Client: The target is a carbonic anhydrase from Alphaproteobacteria: MDSYEELLEGYKIFRAEYLEKKYEAYRTWASKGQAPKVLIIGCSDSRVNPAILTHAGLGEIFVVNNVANIVPPYEKGESHHKSLGAAIQYAVNHIKVEHIIVMGHSGCGGIAALMAEKPEDRFDTGEDDYIADWVGILAPAREAVLENCDPEGDHEECLRLAEMEGALVSIQNLAGYPWVRQAVQDKTLTLHAWYFHVDSGELLSYRPEEGRFRRLCR

The starting nanobody, numbered sequentially along its chain, is: QVQLVESGGGVVQPGRSLRLSCAASGFLFAVTRMGWYRQAPGKQRELVASIAPLPSLENYADSVKGRFTISRDNSKNTMYLQMNSLKPEDTAVYYCATKLNIKTDWNLYWGQGTQVTVSS

Consultant: Every structure and every effect on binding here comes from a computational prediction, not from measurement.

Client: What does E58N do in the binder's CDR2?

Consultant: Predicted binding is unchanged, so the starting design remains the incumbent. Glu58 hydrogen-bonds through its backbone to target Asn148, whereas Asn58 only grazes it. Binder Leu57 gains a backbone bond to Asn148, which may compensate.

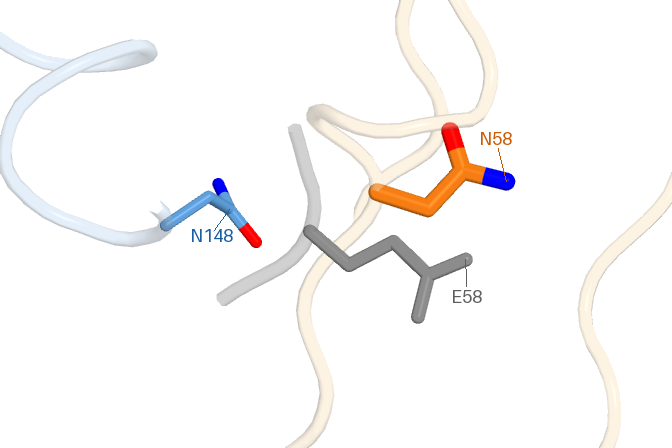
E58N beside target Asn148, with the old side chain gray, the new one orange and target residues blue. Only one of the repeated predictions is pictured each time, with dashes for its possible hydrogen bonds; the text follows the consensus of the predictions, so the two can differ.

Client: And P53D, in the same loop?

Consultant: Predicted affinity decreases sharply. Pro53 rests against target Leu168 and makes a backbone hydrogen bond to Tyr206; with aspartate, the binder cannot be placed reliably. A negative charge may be unwelcome beside that leucine and the target's acidic Glu165.

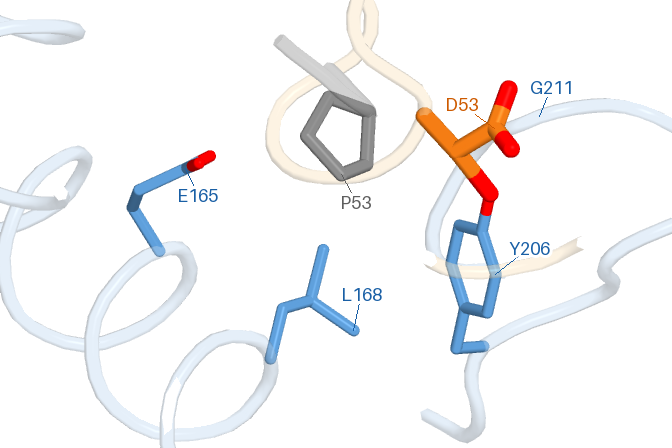
P53D with target Glu165, Leu168, Tyr206 and Gly211.

Client: How does L28A fare in CDR1?

Consultant: It is inferior by the score. Leu28 lies against target Ala175, and the alanine variant has no dependable pose. A methyl group is probably too short to cover this nonpolar spot.

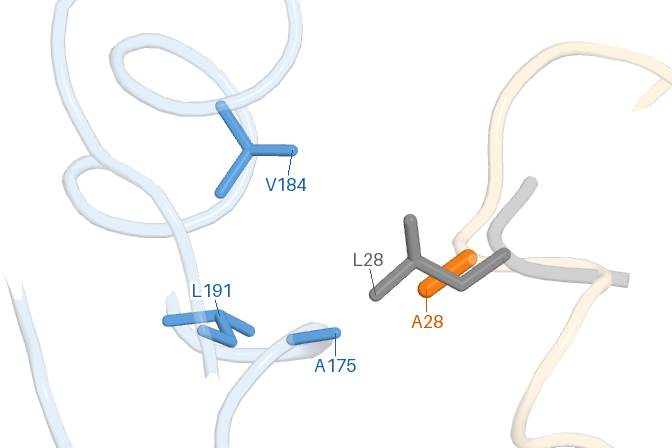
L28A with target Ala175, Val184 and Leu191.

Client: What about V31F, also in CDR1?

Consultant: Predicted binding is improved, and this variant becomes the incumbent. Val31 touches target Ile171, Gln172 and Tyr206. Phe31 keeps Ile171 and Tyr206, gives up Gln172 and reaches Leu168 and Pro208. The larger ring seems to fill this hydrophobic patch more completely.

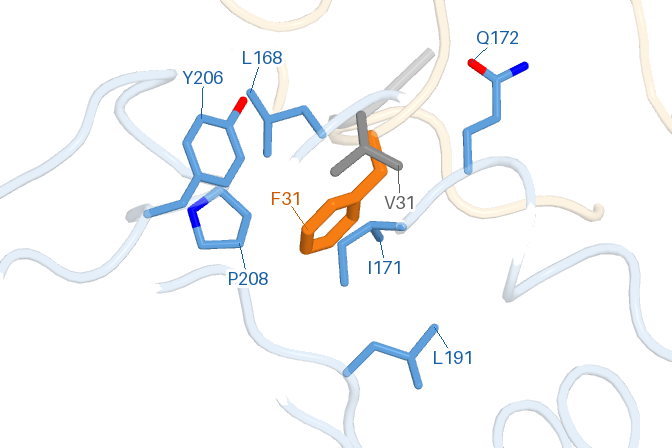
V31F among target Leu168, Ile171, Gln172, Tyr206 and Pro208.

Client: And A30F, next door?

Consultant: Predicted binding is greatly reduced. Ala30 sits against target Pro208 with its backbone bonded to Tyr206, while the variant yields no trustworthy complex. There is probably no room for a ring where the backbone comes so close.

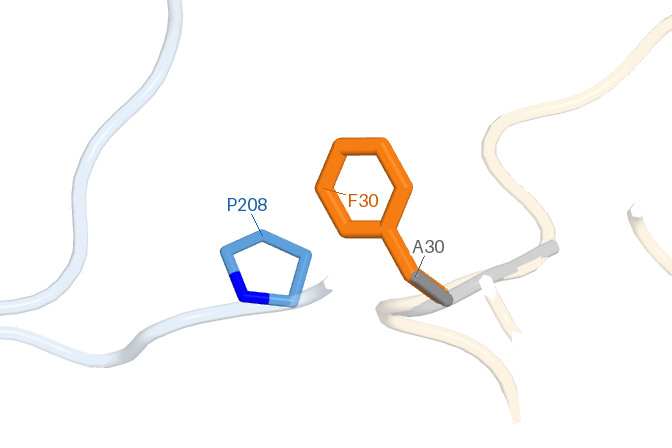
A30F beside target Pro208.

Client: What happens with L54Y in CDR2?

Consultant: This variant is far inferior by the score. Leu54 nestles among target Met164, Glu165, Leu168 and Phe213. With tyrosine the binding geometry is uncertain, but its bulk and hydroxyl plausibly fit this largely nonpolar site poorly.

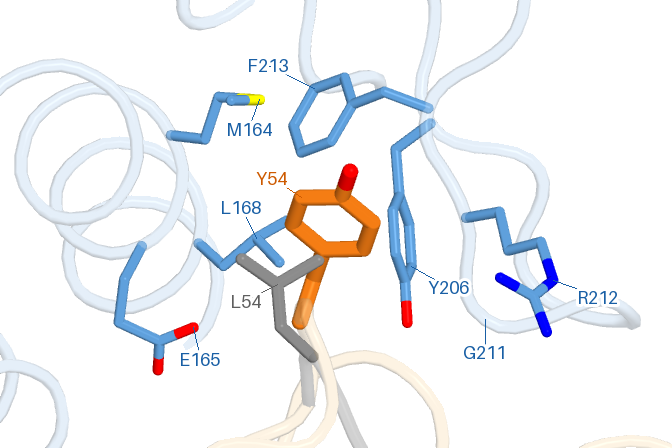
L54Y with target Met164, Glu165, Leu168 and Phe213.

Client: How about F31M?

Consultant: Predicted affinity decreases steeply. Phe31 lies against target Leu168, Ile171, Tyr206 and Pro208, and no reliable arrangement emerges with methionine. A flexible chain may be a poor substitute for a flat, rigid ring.

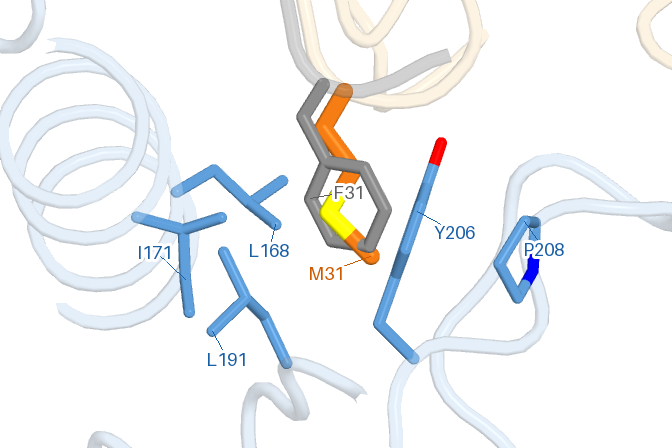
F31M with target Leu168, Ile171, Tyr206 and Pro208.

Client: What does K103D do in CDR3?

Consultant: Predicted affinity increases, and the change joins Phe31 in the incumbent. Neither Lys103 nor Asp103 touches the target consistently. Elsewhere, binder Leu54 gains a backbone hydrogen bond to target Glu165 and loses contact with Leu168. These contacts do not clearly explain the gain.

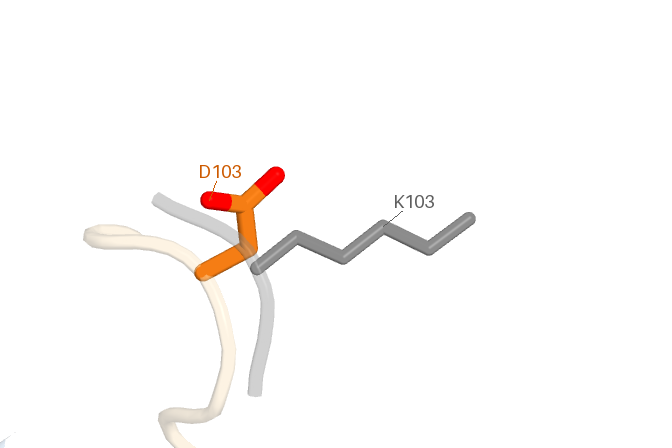
K103D, with no target residue near enough to draw.

Client: And L57I in CDR2?

Consultant: Predicted binding is reduced. Leu57 meets target Ala144, Val145, Asn148 and Glu165; isoleucine keeps all but Val145, perhaps because it branches closer to the backbone. Binder Arg33 trades a hydrogen bond to target Pro140 for a salt bridge with Glu147, and binder Leu54 gains packing, evidently without making up the difference.

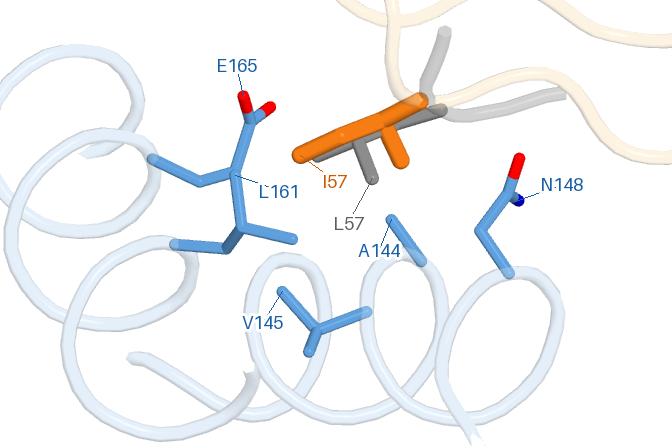
L57I with target Ala144, Val145, Asn148 and Glu165.

Client: What about E58T?

Consultant: It is superior by the score and is carried forward. Thr58 retains the backbone hydrogen bond that Glu58 makes to target Asn148 and adds one from its side chain, while binder Leu54 regains target Leu168. The short hydroxyl-bearing side chain apparently meets Asn148 in a way that glutamate and asparagine do not.

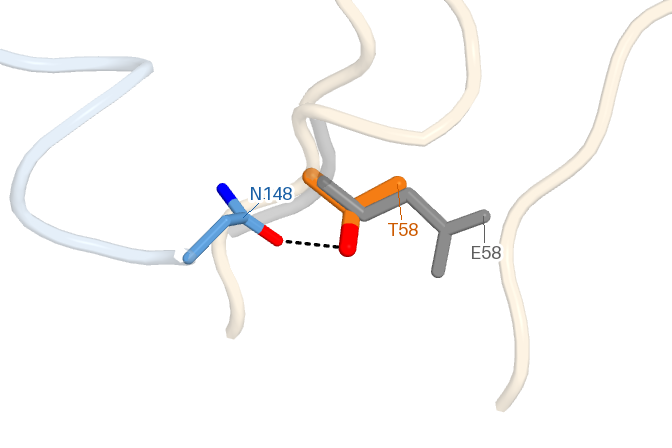
E58T beside target Asn148.

Client: How does nearby S56T compare?

Consultant: Predicted binding is unchanged, and the incumbent keeps Ser56. Both serine and threonine only brush target Asn148, so the extra methyl seems to have little to engage.

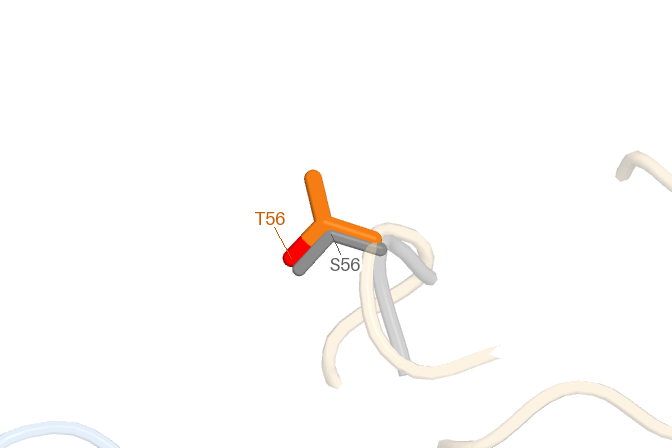
S56T, with no target residue within drawing range.

Client: And P55K, in that same loop?

Consultant: Predicted affinity holds about level, so Pro55 stays. Proline rests on target Gly211. Lysine touches both Glu210 and Gly211 and hydrogen-bonds to their backbones, but binder Leu57 loses target Val145. That loss, or the flexibility of a loop without this proline, may offset the new bonds.

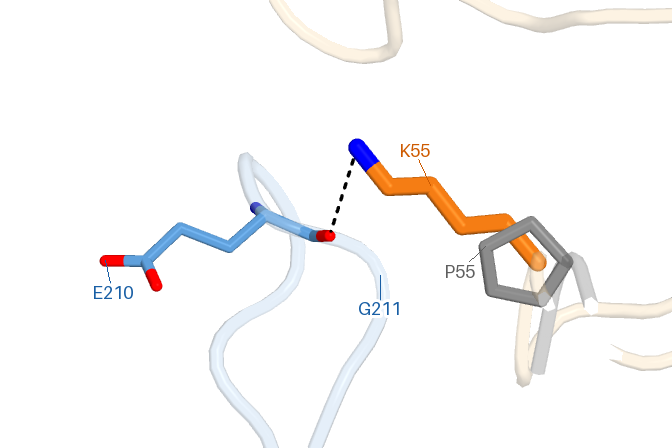
P55K with target Glu210 and Gly211.

Client: What does F31M do now that the binder carries Asp103 and Thr58?

Consultant: It is inferior by the score here too. Met31 retains target Ile171 and Tyr206 but lacks the ring's contacts with Leu168 and Pro208. That supports the idea that broad coverage of the patch matters, beyond simply being hydrophobic.

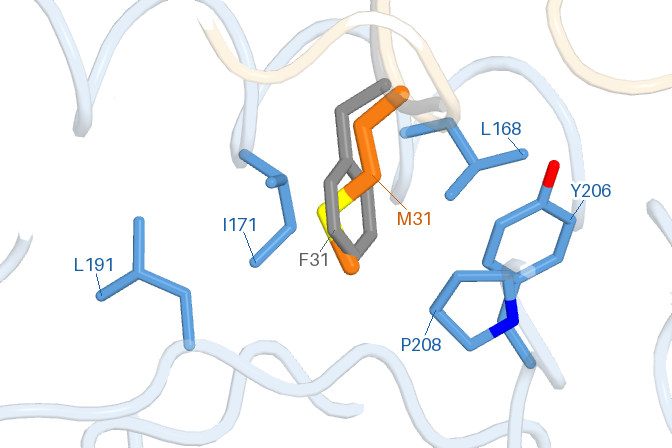
F31M among target Leu168, Ile171, Leu191, Tyr206 and Pro208.

Client: What about W106E in CDR3?

Consultant: The variant is comparable by the score and is not adopted. Trp106 leans on target Pro73, while glutamate finds no lasting partner. Binder Thr104 also loses target Tyr74, but binder Leu28 and Arg33 gain contacts with target Leu191 and Gln172, respectively. The tryptophan appears dispensable.

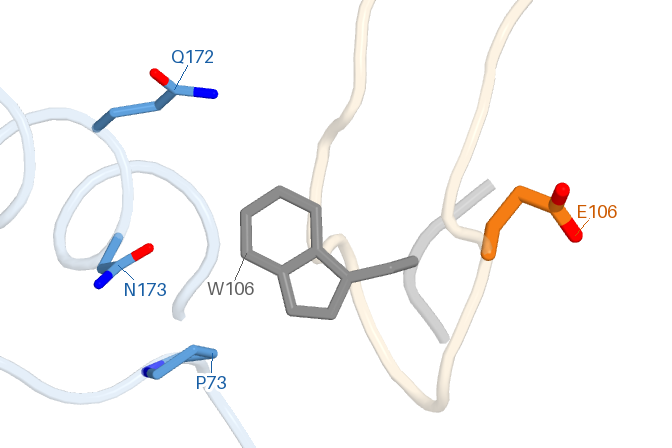
W106E with target Pro73, Gln172 and Asn173.

Client: How does P53R fare?

Consultant: Predicted binding is essentially unchanged, and the incumbent stands. Arginine preserves proline's contacts with target Leu168 and Tyr206, and adds a salt bridge to Glu165, a hydrogen bond to Gln172 and packing against Val169. The cost of ordering and partly burying a long charged chain may cancel these gains. The contrast with aspartate fits a site that disfavors negative charge.

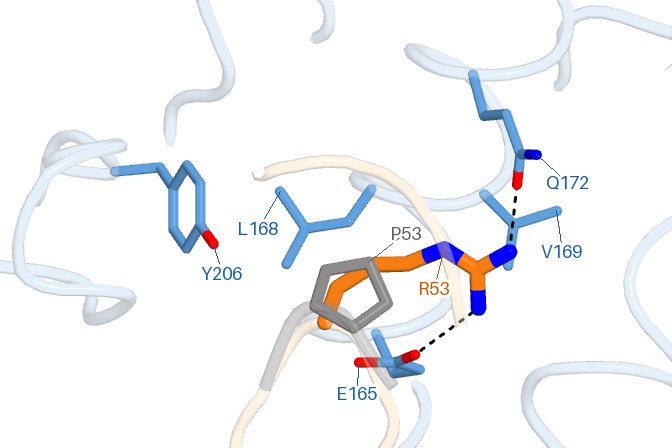
P53R with target Glu165, Leu168, Val169, Gln172 and Tyr206.

Client: And K99S in CDR3?

Consultant: There is no appreciable shift in predicted affinity, so Lys99 remains. Either residue bonds to target Gln172 through its own backbone, which probably explains why the side chain matters little.

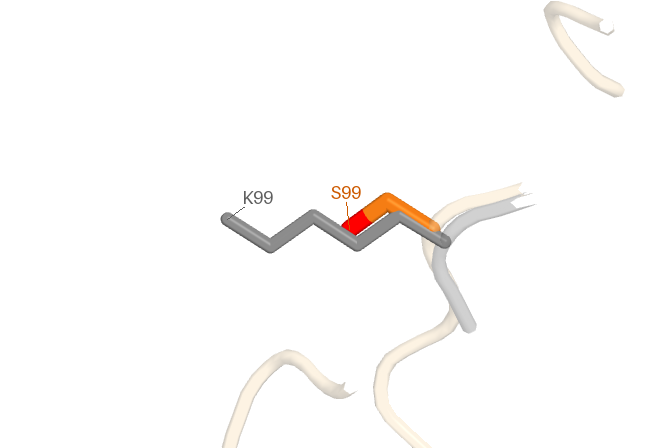
K99S, shown without target residues.

Client: What does L28D do?

Consultant: Predicted binding is strongly reduced. In the incumbent, Leu28 only skims target Ala175, Val184 and Leu191, and aspartate makes no persistent contact. Such light contacts hardly explain the size of the drop, though a charge beside a nonpolar surface may be costly. Together with L28A, this suggests a preference for a sizeable hydrophobic residue.

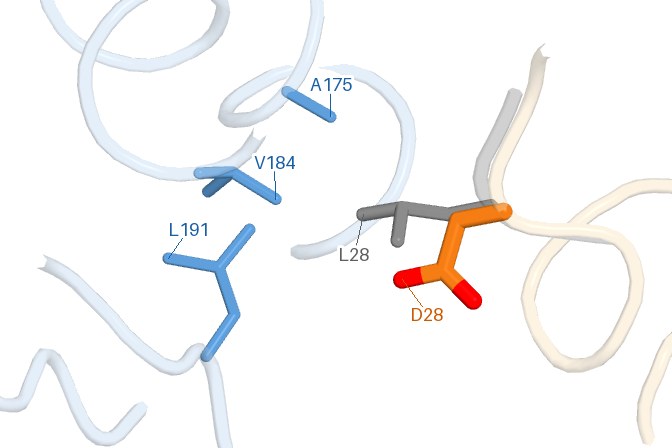
L28D with target Ala175, Val184 and Leu191.

Client: Which design ranks highest overall?

Consultant: The V31F/E58T/K103D variant, which is far superior to the start by the score and has a confidently predicted interface: QVQLVESGGGVVQPGRSLRLSCAASGFLFAFTRMGWYRQAPGKQRELVASIAPLPSLTNYADSVKGRFTISRDNSKNTMYLQMNSLKPEDTAVYYCATKLNIDTDWNLYWGQGTQVTVSS

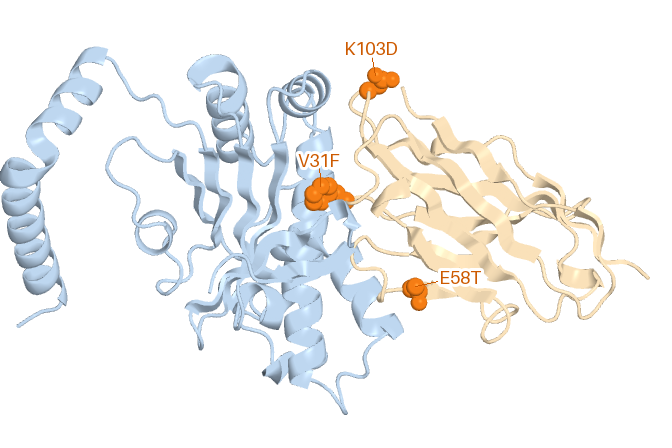
The whole complex, with the target pale blue, the binder pale orange and the side chains changed by V31F/E58T/K103D as orange spheres.

Client: What does this target want from a binder?

Consultant: The predictions favor well-fitted hydrophobic side chains in CDR1 and CDR2. These are an aromatic ring at binder position 31 over target Leu168, Ile171, Tyr206 and Pro208, leucine at 54 against target Met164 and Phe213, and leucine at 57 reaching target Val145. They also favor leucine at 28, a small residue at 30, and threonine at 58 to bond with target Asn148. Aspartate at binder position 103 is preferred to lysine, for no evident structural reason.

Binder positions 55, 56, 99 and 106 tolerate the changes tried, and 53 accepts proline or arginine, so extra contacts alone do not ensure higher predicted affinity. The predictions argue against aspartate at 28 or 53, alanine at 28, bulky rings at 30 or 54, methionine at 31 and isoleucine at 57.